Mutating a minibinder against a Fromanvirus helix-turn-helix protein

The binder covered a largely helical surface of the Fromanvirus helix-turn-helix DNA binding domain protein, where nonpolar side chains lay among charged ones, and reached an acidic strand nearby. All structures, and every gain, loss or tie in affinity, were estimated by computation rather than measured.

Target sequence: MKVEKDVYGGWTIEMVWGDDLQGGPVTLTVRPTDPDNPPRGGISQTVLREINFTEAASSVRTVSSLYEGWEETLRSLSESSRLTDDYLTVLSAVYSDFTSKGGKKPLEHLQEITGKSNAAVKSHLWQATRRGLLARSPGRRSGSLTAKGEGILFELKLDK

Starting binder: SETLEELIREARRELEENKGNEKSKEEKKANEFFILLLVFLSELKDVPEEEYEAMIEVAERIFKRASKKSKNSKAVRLLKEIFKKVEQ

Co-folded model of the target and the binder:
Amino acid sequence: MKVEKDVYGGWTIEMVWGDDLQGGPVTLTVRPTDPDNPPRGGISQTVLREINFTEAASSVRTVSSLYEGWEETLRSLSESSRLTDDYLTVLSAVYSDFTSKGGKKPLEHLQEITGKSNAAVKSHLWQATRRGLLARSPGRRSGSLTAKGEGILFELKLDK
Amino acid sequence: SETLEELIREARRELEENKGNEKSKEEKKANEFFILLLVFLSELKDVPEEEYEAMIEVAERIFKRASKKSKNSKAVRLLKEIFKKVEQ
């Protein structure tokens, strides 16, 4: 399940895909960006015509790609005993990527990469949440990191 | 003249319309970073206010690094306008 949000004309547009990003979203929600000040006249055909499902799906794929390809970096960062923000962010990104692709037993997947115990991996994911790197609830676009976590991941990607 | 949301939309459209027209890996990577950057900036309303300026600084660093590799002058110009709006 992948989510994209867009903003147009005082409206927030939320699109949710099932497994198939080649088609349109399975859910479309249009609501006022500011609930206390909805645009006059309500939702218009002009707003609807500005929604582009192909562009939104492309953006979802691009954001999802930020989460891909971190397994070797995670392995390297796991060699230190320090719980750095980089380690916790990359751990959370690999977790999120694996689960978003239907991976089963994500904690075992992380254990195989990090060489750490089940309890350690659970504790580290909890620490990522406490440091504001990993989101507590699903519902952000295509990833489970917070904006802070995504910023760290983004800077790491620039360094590659 | 344009709102922040309108600028973000125009920049996303420009980048999506030019996707696949990149002539090098560096251009393609820069365009992907610009799309990611626009998504990141659209999330600023969801961060705690005390983290807001730090997130803008991260976004600016990313923009400056990606801009050195981009040949899409329209996208660069639009992103510069977006940062001016965000900093107001």

Each variant was compared with the baseline, the best design up to that point. Mutations always refer to the binder.

1. E5P, I35A and R65K replaced residues that touched target V7, T62 and the L158/D159 pair, respectively. Predicted affinity was essentially unchanged, and the baseline stayed. P5 had no steady partner, while A35 and K65 only grazed the target, suggesting that the original contacts contributed little.

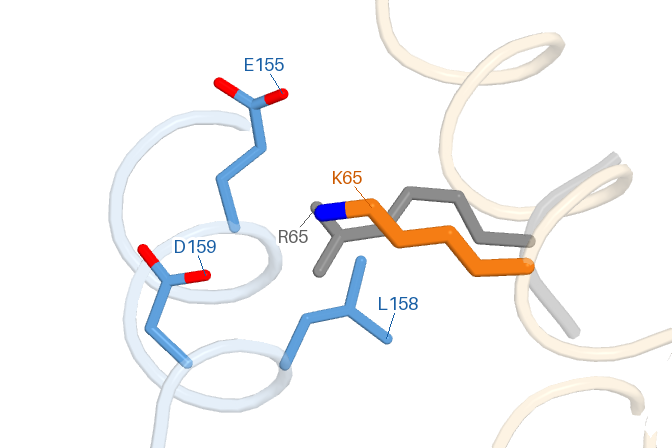
R65K beside target E155, L158 and D159, with the old side chain gray, the new one orange and target residues blue. The close-ups each come from a single predicted structure, whose polar contacts are dashed; the text follows the consensus of the predictions, so the two can differ.

2. E16F altered a helix 1 glutamate that lay against target E55 and hydrogen-bonded to target S58. The mutation was expected to enhance affinity and entered the baseline. The ring covered target T54, E55 and S58, and binder R13 gained a salt bridge to E55. Added packing and the removal of an acid beside an acid probably both helped.

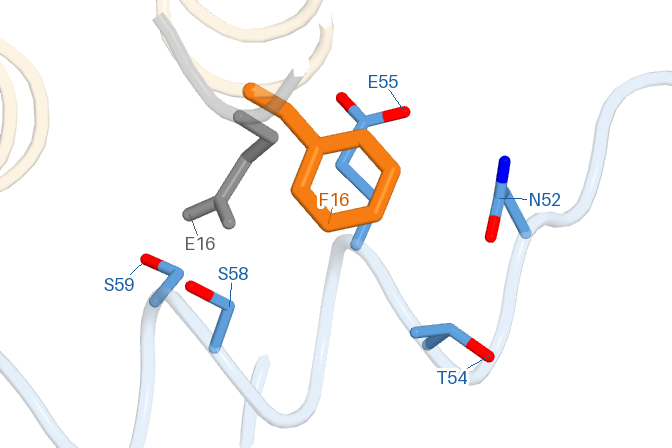
E16F with target T54, E55 and S58.

3. F16L, F40Q and R61E changed that ring, another resting on target A147, E150 and G151, and an arginine paired with target E155. A large reduction in affinity was expected, so none was kept. L16 touched only target E55, Q40 made little contact and E61 lost the salt bridge. Any of these losses could have contributed.

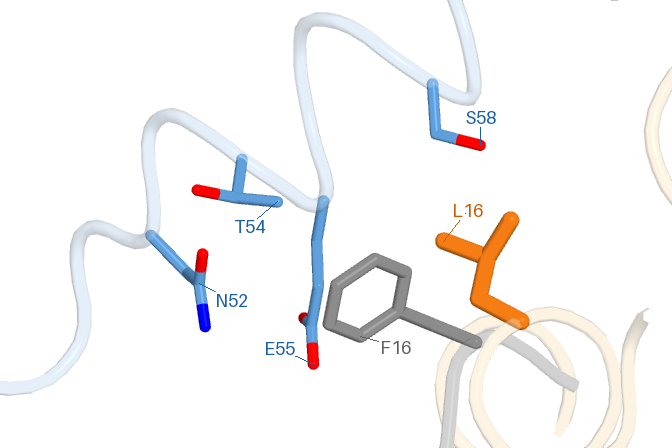
F16L with target T54, E55 and S58.

4. I62R put a charge in helix 3, where isoleucine had packed against target F154, E155 and L158. It was expected to reduce affinity and was dropped. Arginine reached target G151 and F154 but left L158 and formed no salt bridge, probably a poor return for placing a charge against nonpolar surface.

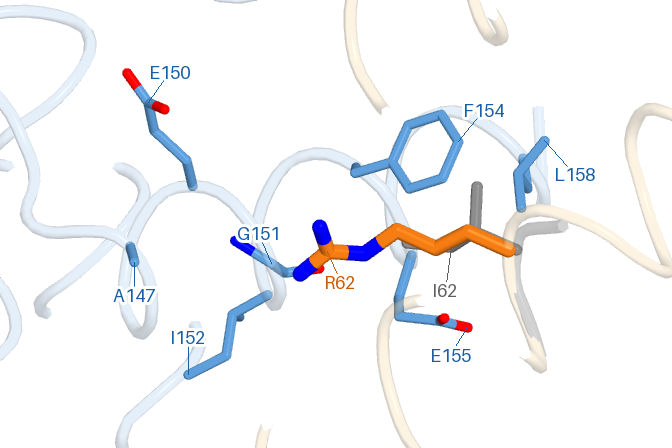
I62R with target G151, F154, E155 and L158.

5. E5Q neutralized the glutamate lying on target V7. Expected affinity hardly moved, and the baseline stood. Glutamine kept the contact, so the negative charge appeared dispensable.

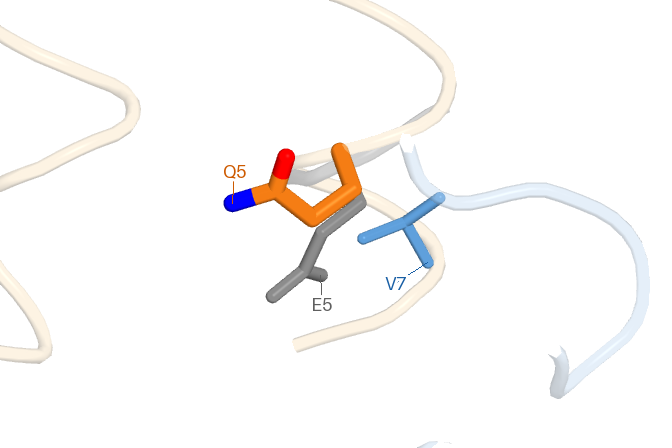
E5Q with target V7.

6. L36F enlarged a helix 2 residue touching target T62, V63, L66, F154 and K157, while E53K reversed a charge with no steady target partner. The pair was expected to enhance affinity greatly and became the baseline. F36 packed against target L66, E150 and F154, and binder K29 gained a hydrogen bond to the backbone of target K157. The ring may have filled the site better, although K53, still without a partner, could have acted through overall charge.

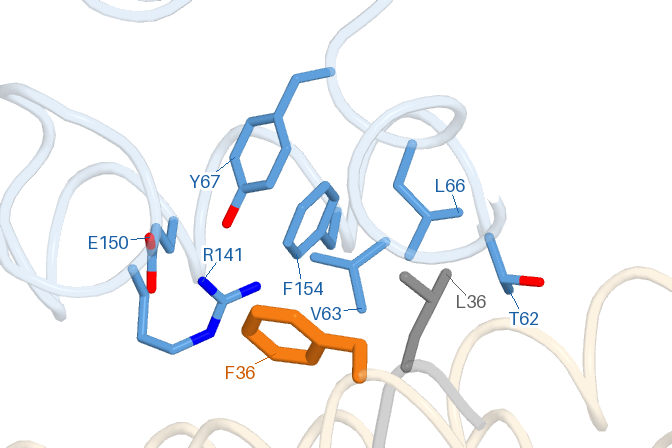
L36F with target L66, E150 and F154.

7. E32D, F33Y and S42G came together. E32 had touched target T62, F33 had lain on target L66, F154, K157 and L158, and S42 had no steady contact. Enhanced affinity was expected, and all three were carried forward. D32 stayed on T62, Y33 kept all but L158, and G42 remained unengaged. Target F154 gained contact with binder R65 and lost it with F36, but these shifts did not clearly explain the gain.

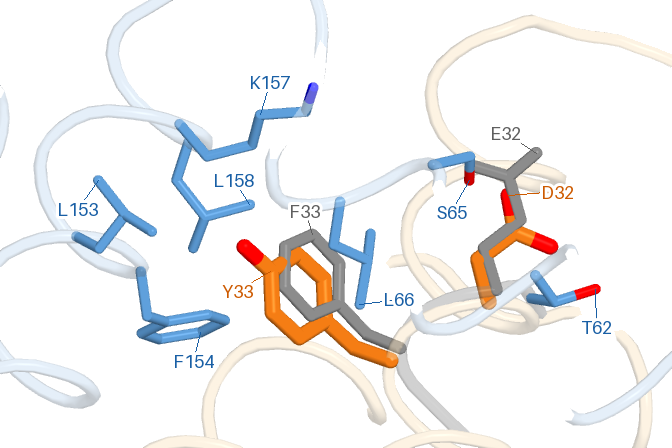
F33Y and E32D with target T62, L66, F154 and K157.

8. E5R reversed the charge next to target V7. This was expected to reduce affinity sharply, and E5 was retained. Arginine still touched V7, so the local contact offered no explanation. Since glutamine had been tolerated, the added bulk or positive charge, close to binder R9 and R12, may have been responsible.

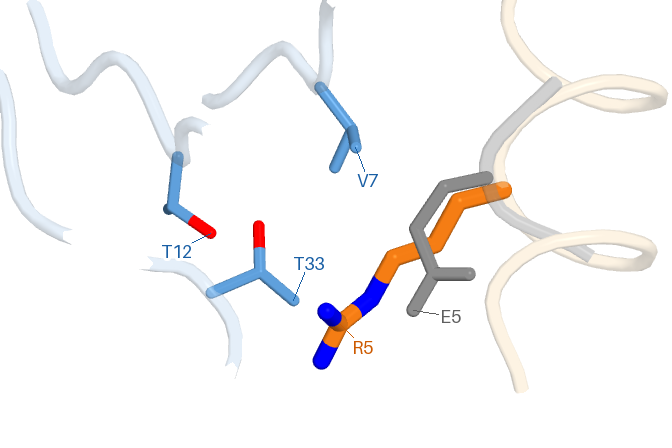
E5R with target V7, T12 and T33.

9. F16N removed the ring from target T54, E55 and S58, and I35V shortened a side chain on target S59 and T62. Expected affinity fell steeply, and the variant was discarded. V35 kept its partners, whereas N16 touched only E55 and binder R13 lost its salt bridge there. Position 16 was the likelier cause, though it was not isolated.

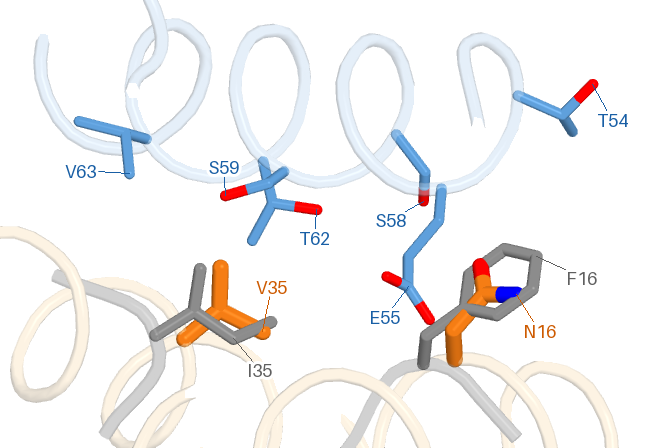
F16N and I35V with target T54, E55, S58, S59 and T62.

10. K29R, I35V and I62F changed a lysine hydrogen-bonded to the backbone of target K157 and K160, the isoleucine on target S59 and T62, and the isoleucine on target F154. The combination was expected to reduce affinity greatly and was set aside. R29 merely brushed K157, and V35 held its contacts. F62 added target L158 but may have crowded binder R65 off F154.

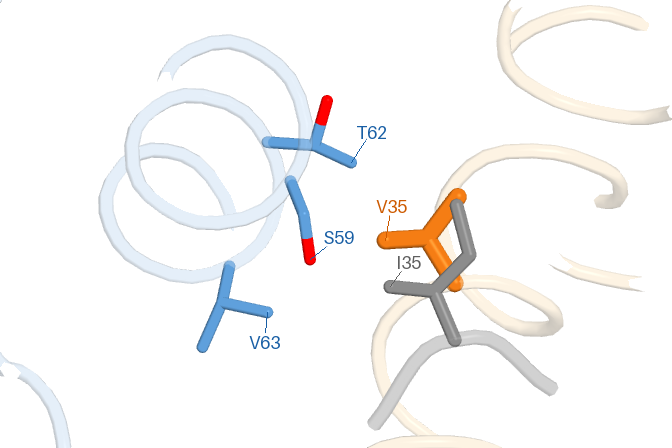
I35V with target S59, T62 and V63.

11. F40W enlarged the ring on target A147. No appreciable change in affinity was expected, and F40 stayed. Tryptophan also reached target E150, but binder V39 lost target V63, so the site seemed to accept extra bulk without rewarding it.

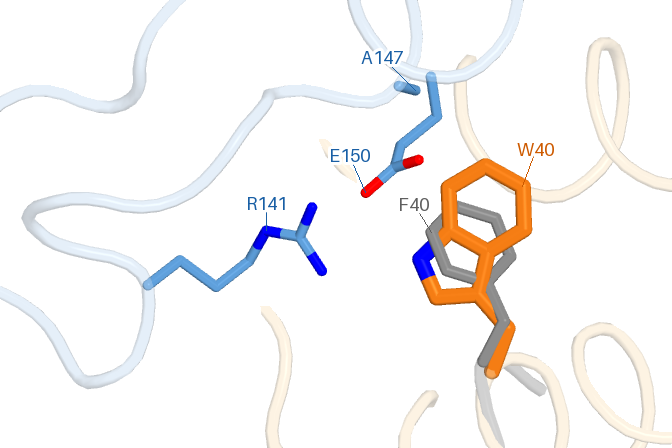
F40W with target R141, A147 and E150.

12. E5L, F36G and F40Y replaced residues on target V7, the L66/E150 pair and A147, respectively. Much lower affinity was expected, leaving the baseline in place. L5 kept V7 and Y40 spread onto target E150, G151 and F154, but G36 scarcely touched the target. Glycine plausibly left a cavity and loosened helix 2.

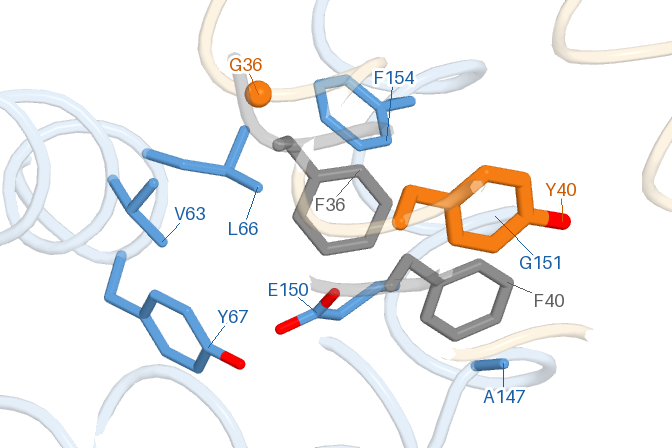
F40Y and F36G with target L66, A147, E150 and F154.

13. E5F and I35R changed the contacts with target V7 and S59/T62, while R9A removed an arginine that packed on target Y8 and formed salt bridges with target D6 and E50. The variant was expected to reduce affinity severely and was not kept. The binder shifted, F5 and A9 had no steady partners, and R35 only skimmed T62. Binder R12 also lost its bridges to target E4 and D6, suggesting that helix 1 had lost its electrostatic anchor.

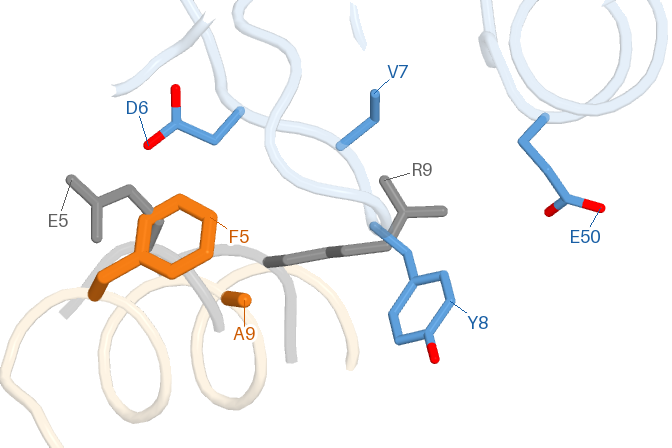
R9A and E5F with target D6, V7, Y8 and E50.

14. K29R and I62W altered the lysine bonded to the target backbone and the isoleucine on target F154. A marked drop in affinity was expected, and both were rejected. R29 had no steady contact. W62 stayed on F154, but binder R65 left it, as in variant 10. Lost hydrogen bonds, crowding or both may have been to blame.

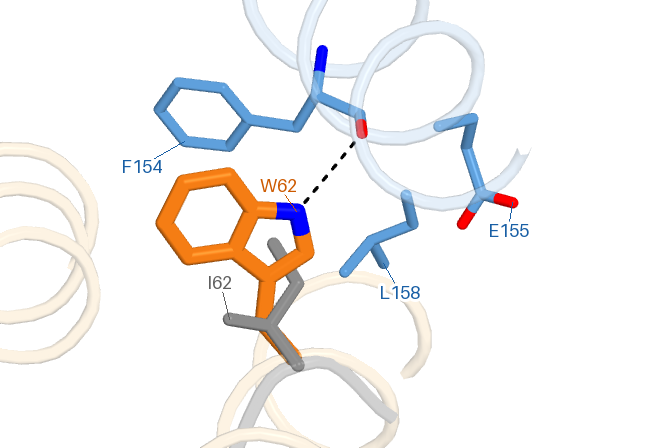
I62W with target F154, E155 and L158, the old binder laid onto the new pose.

15. R9F replaced the arginine on target D6, Y8 and E50, and I62V trimmed the residue on target F154. Together they were expected to reduce affinity substantially, so the baseline held. V62 touched F154 and L158, and F9 packed on D6 and Y8 without salt bridges. Binder R13 took up E50, but a ring probably suited this acidic patch poorly.

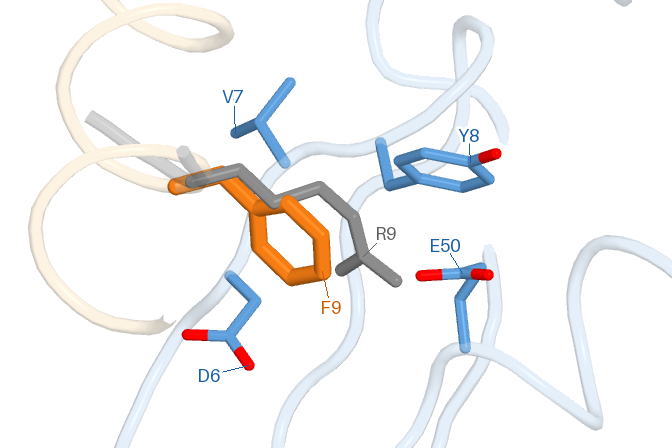
R9F with target D6, Y8 and E50.

16. F36Y and F40Y added hydroxyls to the rings on target L66/E150 and A147. Expected affinity was far lower, and neither was adopted. Y36 packed on target V63, L66 and F154 and hydrogen-bonded to the L66 backbone, while Y40 touched A147 and G151. Burying the hydroxyls may have cost more than the bond returned, and binder E43 also came close to the like-charged target E150.

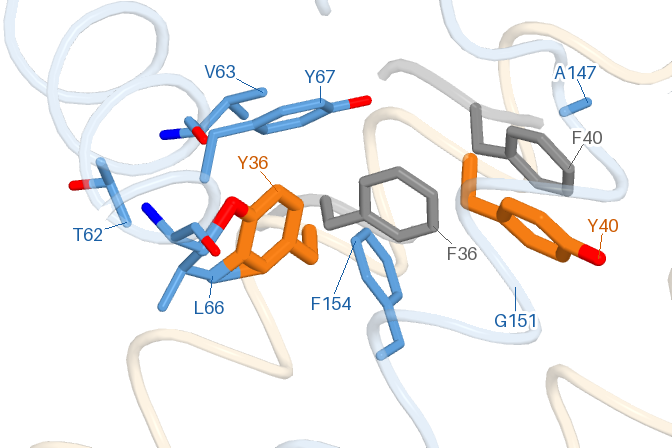
F36Y and F40Y with target V63, L66, A147, G151 and F154.

17. F16R, Y33Q and F36Y changed the rings on target T54/E55/S58, L66/F154/K157 and L66/E150, respectively. This was expected to reduce affinity drastically, and the baseline was kept. The binder could not be placed reliably, so neither new contacts nor individual effects could be assigned.

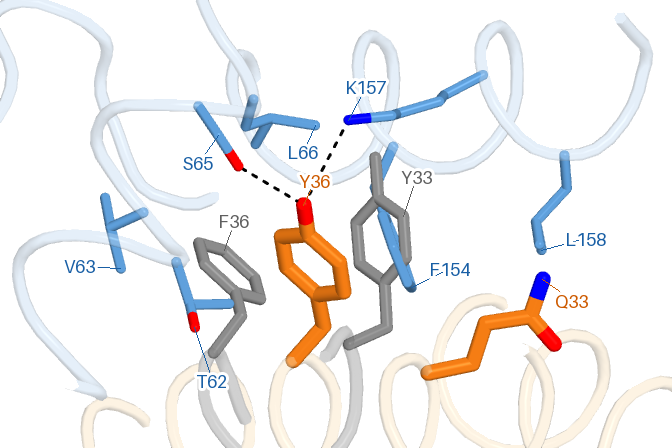
F36Y and Y33Q with target L66, F154 and K157.

Variant 7 was the best overall, carrying E16F, E32D, F33Y, L36F, S42G and E53K. Its interface was modelled with confidence, and its expected affinity was far above that of the starting binder.

Final binder: SETLEELIREARRELFENKGNEKSKEEKKANDYFIFLLVFLGELKDVPEEEYKAMIEVAERIFKRASKKSKNSKAVRLLKEIFKKVEQ

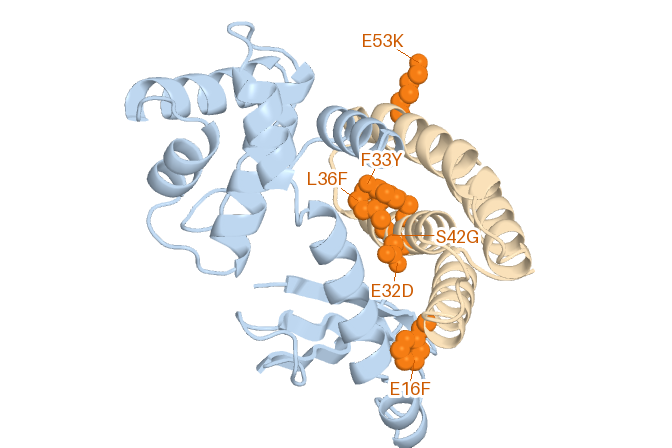
The final complex, with the target pale blue, the binder pale orange and side chains differing from the start as orange spheres.

The predictions favored aromatic packing flanked by basic residues. The clearest preference was for phenylalanine at binder position 16, over target T54, E55 and S58. Helix 2 did best with Y33 and F36 against the target's L66 region, and with phenylalanine or tryptophan at 40 on target A147. Position 62 favored isoleucine over arginine against target F154. Around these, the best design used R9, R12 and R13 for target E4, D6, E50 and E55, R61 and R65 for target E155, and K29 for the backbone at target K157 and K160, although their individual contributions were not isolated.

The predictions argued directly against arginine at 5 or 62. With less certainty, because the mutations came in groups, they also disfavored losing the ring at 16 or the charge at 9, arginine at 29, glycine at 36, tyrosine at 36 or 40, and large rings at 62.